# Fitting a nanobody to a bacterial cysteine methyltransferase

A protein surface made of helices and loops poses a mixed chemical problem. Its greasy side chains favor burial, while its charged and polar groups need new partners if a binder strips away their water. Here the surface belonged to a bacterial cysteine methyltransferase, possibly a single domain of it, and the binder was a 125-residue nanobody.

Target sequence: MTKAGEQKSQVWRAVSVIPFGKIATYGQIAKLAGLPGHARYVGYCLRLLPSDTKLPWHRVANAKRQLSFPIGSERYKKQQSLLADEGVFLKNNRHNSPWSPSTTKLKEISKSHPPR

Starting nanobody: QVQLVESGGGSVQAGGSLRLSCAASGSTLSNYVVGWFRQAPGKEREGVAALIASAGSAYYADSVKGRFTVSLDNAKNTVYLQMNSLKPEDTALYYCAAWGVLGGSSSPSGLYEYWGQGTQVTVSA

Here is the predicted structure of the unmutated complex.
Amino acid sequence: MTKAGEQKSQVWRAVSVIPFGKIATYGQIAKLAGLPGHARYVGYCLRLLPSDTKLPWHRVANAKRQLSFPIGSERYKKQQSLLADEGVFLKNNRHNSPWSPSTTKLKEISKSHPPR
Amino acid sequence: QVQLVESGGGSVQAGGSLRLSCAASGSTLSNYVVGWFRQAPGKEREGVAALIASAGSAYYADSVKGRFTVSLDNAKNTVYLQMNSLKPEDTALYYCAAWGVLGGSSSPSGLYEYWGQGTQVTVSA
């Protein structure tokens, strides 16, 4: 697997952890994927998803709590519909269900654990 | 075809600590998101913590923030949940789960998941 392919997989795995009815920002996903500061790359990875994906891409929005597609576009309508199925509705083009996870970067510790 | 086996549950007094283990076979955990879930009697199952092993990232539910820590031992293909400052409210059946993305690294189309059988944690006042 190439380094670029591995990075895409990290983004997709990070998206998969967003809970039902909660919305993460692109920046939060980038941080969880080990790519802090790469919010635009998250958007790129999500655009690569096939139309029938089961990955919860709809649970990602920008830092202003807005969907990133043009209002009225097919992608916008689809995301709005998927969010509505989860009880998330937009008011003035903004959601009110932000995900606020505690994020801790793990040490790589497979061979050097402190005792206990 | 991944099998997950939890262990390390038991009874402890409030303020105590326990470490849960989730040993995996059939595939390496570094290719998965691994999560810990719990279900108390009469309540819905809730997520406790998740680890994206290859990115070294973890997240925690607000109710356990600062008290629980998830970690990975790649050599043993085992994920741990260190639970400190335990409260009676933490009493539950704890499950390990692993899930990933179908369709490989270039075009994922779905999700798949595996669950362990659970290990009981009981915290007495």

All structures and binding outcomes here came from computed predictions, not measurements. Residues are numbered sequentially along each chain, without an antibody numbering scheme. In each round, a script mutated the working design, meaning the best one so far.

## Round 1: A53V

Binder A53 lay in CDR2, the second binding loop. Its contacts were unknown because the starting nanobody could not be placed reliably on the target.

A53V rendered the nanobody a far stronger predicted binder and was carried forward. The complex now had a defined pose, yet V53 made no consistent contact with the target, so contacts alone did not explain the gain. The branched valine may have steadied the loop and positioned its neighbors.

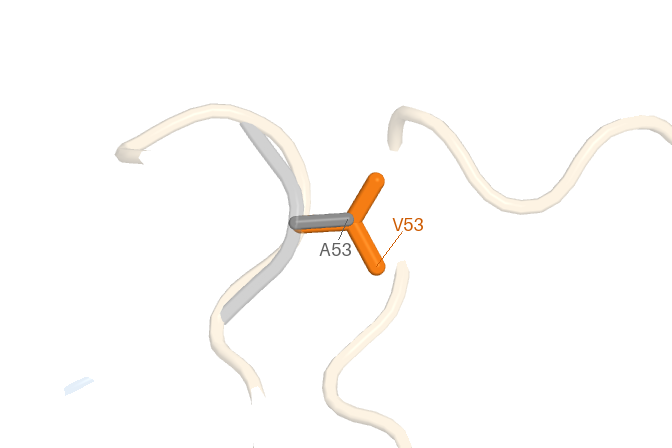
A53V is shown with no target residue near enough to draw; close-ups color the old side chain gray, the new one orange and target residues blue. Here and below, any dashes link polar atoms that lie close in one sampled model; the description keeps to bonds found in a majority of the models.

## Round 2: L111K

Binder L111, in CDR3, rested against S16 on a target helix and L55 in a target loop.

On a quick pass, L111K seemed to hurt predicted binding, and it was dropped. The lysine only grazed target S16 and no longer packed on L55, although binder N31 gained a hydrogen bond to target R13. A charged side chain was probably a poor substitute for leucine beside a greasy partner.

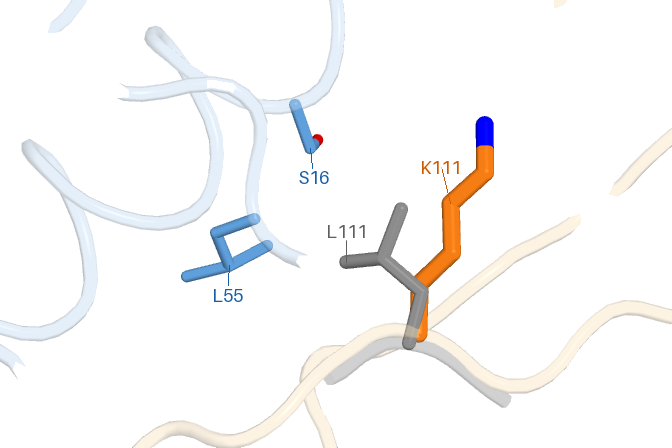
L111K is shown with target S16 and L55.

## Round 3: N31T + S107N + E113Y

Binder N31, in CDR1, formed a backbone hydrogen bond with target R13. In CDR3, S107 brushed target P50, and E113 had no lasting partner.

The variant's predicted affinity rose above that of the working design, and all three mutations were kept. T31 retained the bond, N107 still brushed target P50, and Y113 stayed clear of the target. Elsewhere, binder S105 gained a backbone hydrogen bond to target W12, while binder P108 gained packing on target L55 and binder V101 lost it. A better-seated CDR3 may explain the gain, but no single mutation could be credited.

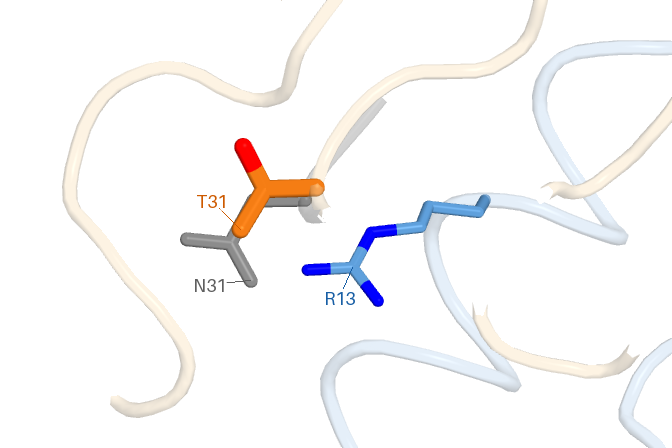
N31T is shown with target R13.

## Round 4: Y59H + P108L

Binder Y59, at the end of CDR2, packed against target V17, W99 and P101. Binder P108, in CDR3, nestled among target W12, L49, P50 and L55 and made a backbone hydrogen bond with target T53.

The pair greatly reduced modelled binding and was discarded. H59 shifted to target L32 and T103, while L108 held only target W12 and L49. New packing by binder A50 and V101 came with losses elsewhere, including the bond from binder S54 to target Q10. Leucine may have lacked the rigid shape that seated proline, though histidine could have shared the blame.

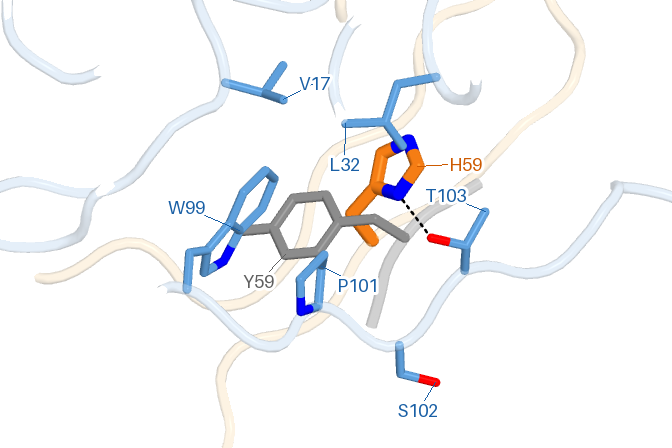
Y59H is shown with target V17, L32, W99, P101, S102 and T103.

## Round 5: V101L + P108F

Both positions lay in CDR3. Binder V101 touched target W12, and binder P108 occupied the adjoining hydrophobic patch.

The computed call was a large loss of binding, so the working design stood. L101 spread across target S9, W12 and R13. F108 reached target W12, L49 and L55 but lost P50 and the bond to T53. Binder V33 and W99 also left target V17, and binder S105 lost its bond to target W12. The extra bulk may have pushed the loop out of place.

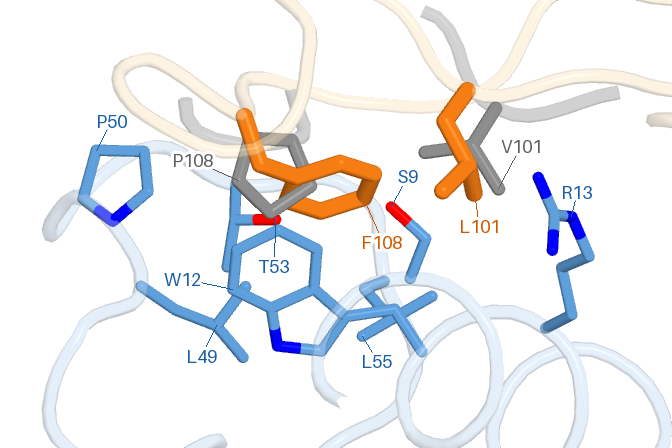
P108F and V101L are shown with target S9, W12, R13, L49, P50, T53 and L55.

## Round 6: G56K + Y59A

In CDR2, binder G56 paired backbone to backbone with target L106, and binder Y59 leaned on target V17, W99 and P101.

Set against the working design, this variant was a stronger predicted binder, and both mutations were adopted. K56 preserved the pairing, which needs no particular side chain. A59 packed on target L32 and W99, and binder A50 replaced V33 against target V17. Removing the tyrosine ring may have let CDR2 settle more snugly, although this round could not separate the two mutations.

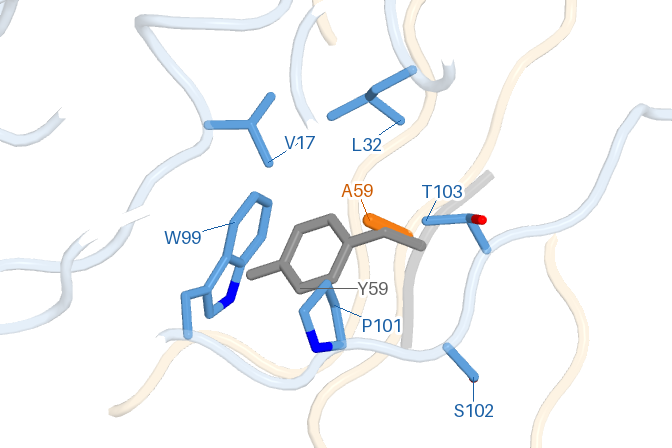
Y59A is shown with target V17, L32, W99, P101, S102 and T103.

## Round 7: S57R + A58L + N107D

In CDR2, binder S57 packed on target L32 and hydrogen-bonded to its backbone, while binder A58 paired with the backbone of target T104. Binder N107, in CDR3, skimmed target P50.

These mutations left the nanobody a much weaker predicted binder and were rejected. No reliable pose remained to inspect. Larger side chains may have crowded the close approach of CDR2, but the new negative charge in CDR3 could not be ruled out.

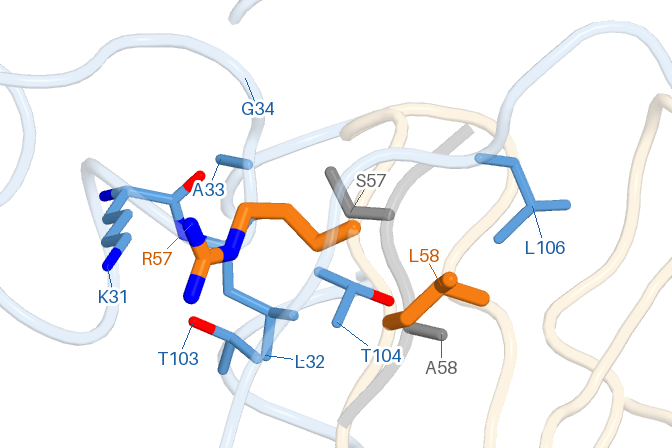
S57R and A58L, laid onto the earlier design's pose, are shown with target K31, L32, A33, G34, T103, T104 and L106.

## Round 8: A59P + P108K

Binder A59 sat against target L32 and W99, and binder P108 against the patch around target W12.

The pair appeared to damage predicted binding badly and was not kept. The complex could no longer be modelled with confidence. Proline could have distorted the neighboring backbone pairing, and lysine would have brought charge into a greasy site. Either might have been enough.

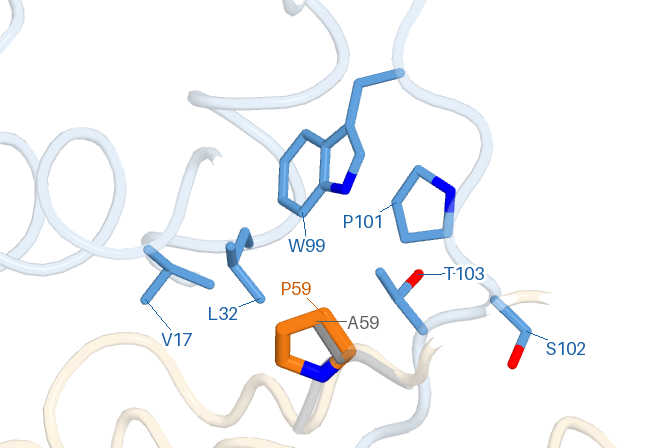
A59P, laid onto the earlier design's pose, is shown with target V17, L32, W99, P101, S102 and T103.

## Round 9: W99Q + S105R

In CDR3, binder W99 hydrogen-bonded to target S16. Binder S105 lay against target G5 and made a backbone hydrogen bond with target W12.

Predicted affinity sank far below that of the working design, which was retained. The nanobody adopted a different pose, with Q99 bonding to the backbone of target I109. R105 packed on target P50 and D52 and formed a salt bridge with D52. That ion pair apparently could not make up for losing the original fit.

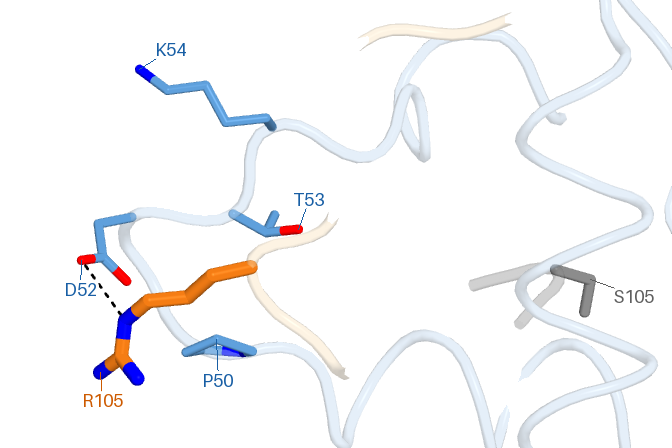
S105R is shown with target P50, D52, T53 and K54, with the old binder laid onto the new pose.

## Round 10: S54R

Binder S54, in CDR2, hydrogen-bonded to Q10 and R13 on a target helix.

S54R did essentially nothing to modelled binding, so serine stayed. The arginine formed a salt bridge with target E6 and packed on target Q10, while binder K56 gained contact with target E108. These additions probably just offset the serine's lost hydrogen bonds.

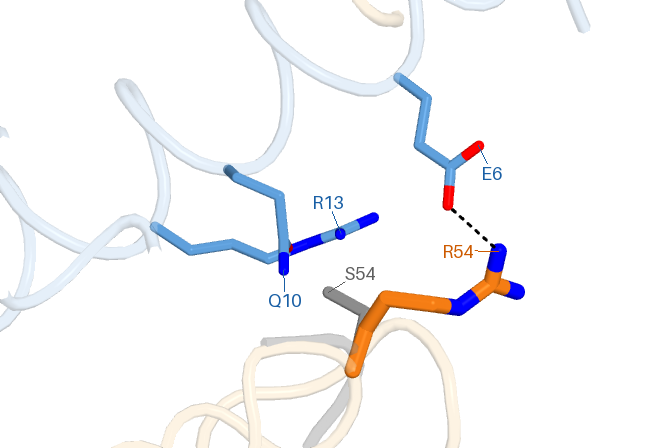
S54R is shown with target E6, Q10 and R13.

## Round 11: S54T

This mutation added a methyl group to binder S54 while keeping a hydroxyl, the kind of group that had engaged target Q10 and R13.

The prediction was a large loss, and the mutation was dropped. With no dependable pose, there were no contacts to explain it. Size alone was an unlikely cause, since arginine had been tolerated. Threonine's branch next to the backbone may have strained the loop.

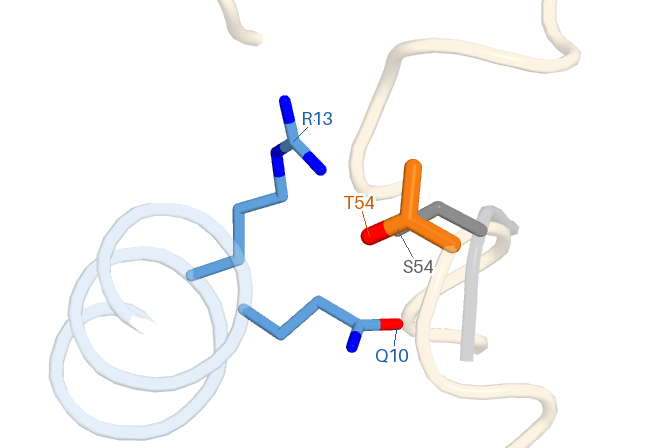
S54T, laid onto the earlier design's pose, is shown with target Q10 and R13.

## Round 12: A59Y + P108G

Binder A59 contacted target L32 and W99. Binder P108 held target W12, L49, P50 and L55, with its backbone bond to target T53.

Compared with the working design, this variant was a far weaker computed binder and was set aside. Y59 returned to target V17, W99 and P101, while G108 only grazed target P50. Binder V101 gained packing on target R13 and L55, but binder S105 lost target G5 and W12, and binder L111 lost target S16. Glycine, flexible and without a side chain, probably loosened CDR3, though the tyrosine may also have contributed.

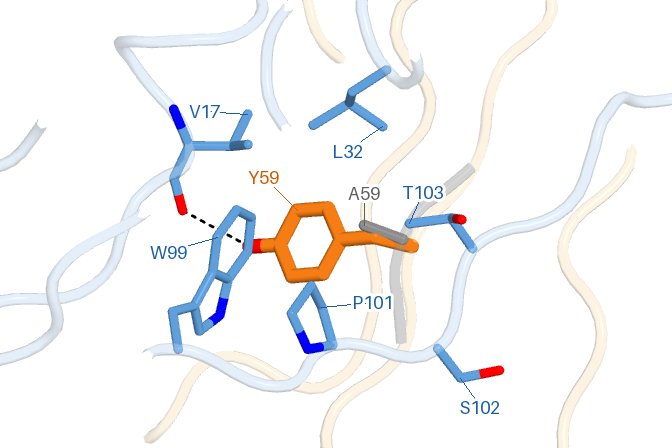
A59Y is shown with target V17, L32, W99, P101, S102 and T103.

## Round 13: N107F

Binder N107, in CDR3, made only glancing contact with target P50.

N107F made the nanobody neither more nor less potent in the prediction, and asparagine remained. The phenylalanine did pack on target P50, as aromatic rings often do with proline. This contact may have been too peripheral to matter.

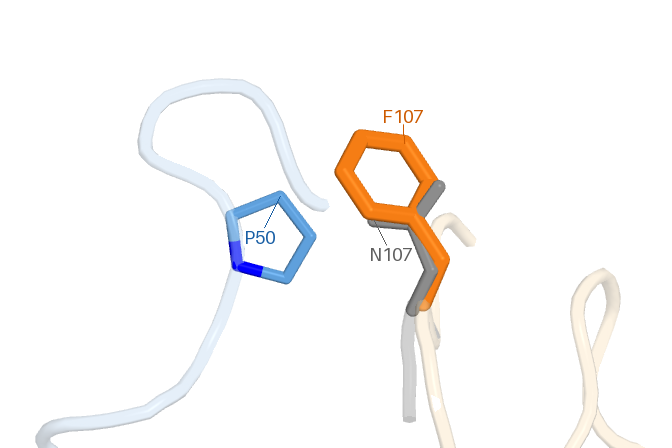
N107F is shown with target P50.

## Round 14: S57R + G110K

Binder S57 packed on target L32 and bonded to its backbone. Binder G110, in CDR3, lightly touched target T53, K54 and L55.

The pair looked severely harmful to predicted binding and was rejected. As with the earlier S57R variant, no trustworthy pose emerged. That repetition cast suspicion on arginine in a tight spot, but S57R was never tested alone. A lysine near target K54 could also have been repelled.

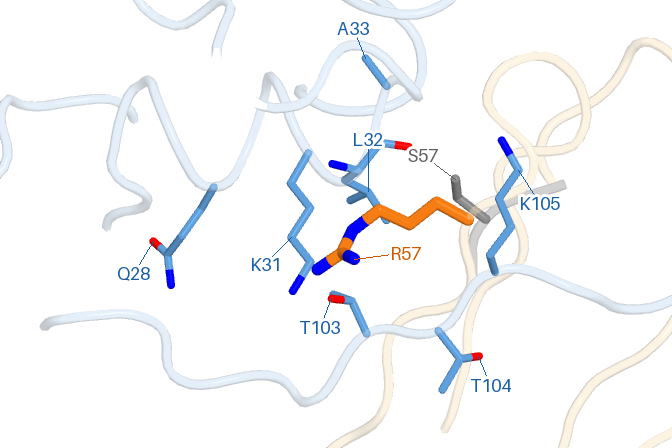
S57R, laid onto the earlier design's pose, is shown with target Q28, K31, L32, A33, T103, T104 and K105.

## Round 15: T31E

Binder T31, in CDR1, engaged target R13 through a backbone hydrogen bond.

Predicted affinity stayed about level with the working design, so threonine was kept. E31 preserved the bond without forming a salt bridge. Binder V33, S54 and Y60 gained packing on target V17, Q10 and T104, respectively, while binder V101 and S105 lost their contacts with target W12. Asparagine, threonine and glutamate had all supported the bond to target R13, suggesting that the side chain mattered little.

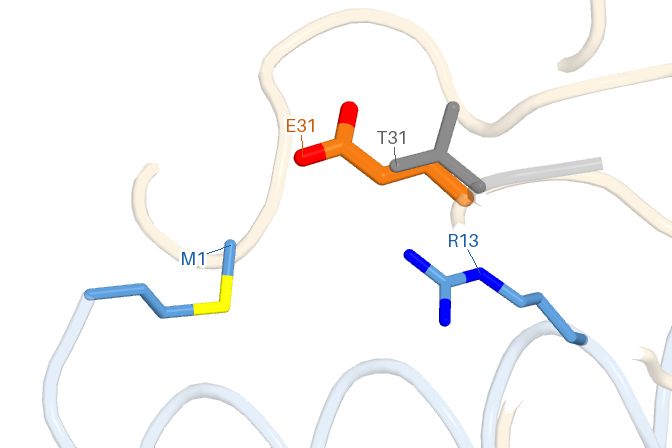
T31E is shown with target M1 and R13.

## Round 16: A59Y

Binder A59 packed against target L32 and W99, and this time tyrosine was restored on its own.

A59Y reduced modelled binding, and alanine stayed. Y59 regained target V17 and P101 but gave up L32, and binder V33 replaced A50 against target V17. This isolated a benefit of alanine, probably a closer fit of CDR2. The loss was milder than in round 12, implying that P108G had added harm of its own.

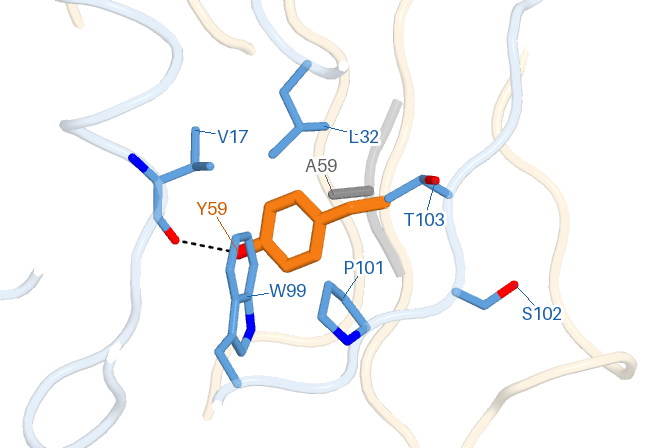
A59Y is shown with target V17, L32, W99, P101, S102 and T103.

## Round 17: S54Y + A55G + K56W

In CDR2, binder S54 hydrogen-bonded to target Q10 and R13, and binder A55 made backbone hydrogen bonds with target Q10 and K105. Binder K56 paired with the backbone of target L106.

The computed verdict was a large loss, and the mutations were discarded. Y54 packed on target E6 and made a backbone bond with Q10, but lost R13. W56 kept its pairing and added packing on target L106. G55 had no stable contact, and binder S105 lost its bond to target W12. The aromatic packing apparently did not repay the disrupted hydrogen bonds, though no single mutation could be blamed.

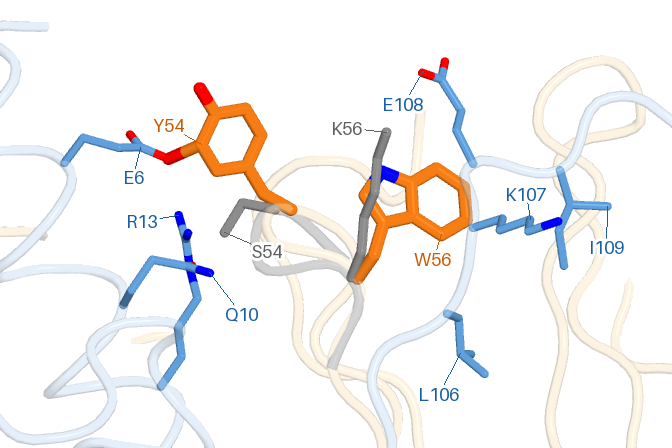
K56W and S54Y are shown with target E6, Q10, R13, L106, K107, E108 and I109.

## The resulting design

The best design came from round 6 and carried N31T, A53V, G56K, Y59A, S107N and E113Y. It had a confidently modelled interface and far better predicted binding than the starting nanobody.

Final nanobody: QVQLVESGGGSVQAGGSLRLSCAASGSTLSTYVVGWFRQAPGKEREGVAALIVSAKSAAYADSVKGRFTVSLDNAKNTVYLQMNSLKPEDTALYYCAAWGVLGGSSNPSGLYYYWGQGTQVTVSA

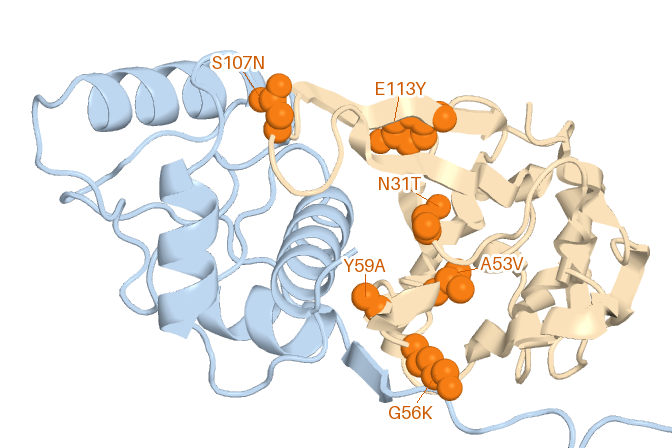
The whole final complex is shown with the target in pale blue, the binder in pale orange and side chains that differ from the start as orange spheres.

## What this target wants from a binder

The predictions favored a close-fitting CDR2 region. Binder K56, A58 and framework Y60 paired backbone to backbone with target L106, T104 and S102. Hydrophobic binder A50, L51 and I52 supported this pairing, with I52 covering target R13, A14, V17 and L32. At binder position 53, valine was much preferred to alanine despite making no steady contact, and at 59, alanine beat tyrosine. Serine suited binder 54, where arginine was tolerated but threonine was not. Small residues at binder 55, 57 and 58 remained the safest choices, although they were changed only in combinations.

In CDR3, the predictions favored proline at binder 108 against target W12, L49, P50 and L55, and leucine over lysine at 111. Every variant replacing that proline fared far worse, though each carried another mutation. Binder W99, V101 and S105 also contacted the target, and the paired mutations that replaced them were all unfavorable. Binder positions 31 and 107 were more forgiving.

The changes to avoid, on these predictions, were charge beside the hydrophobic patch, bulk along the paired backbones and substitutions likely to distort either loop. An added salt bridge or aromatic contact did not by itself bring better predicted binding.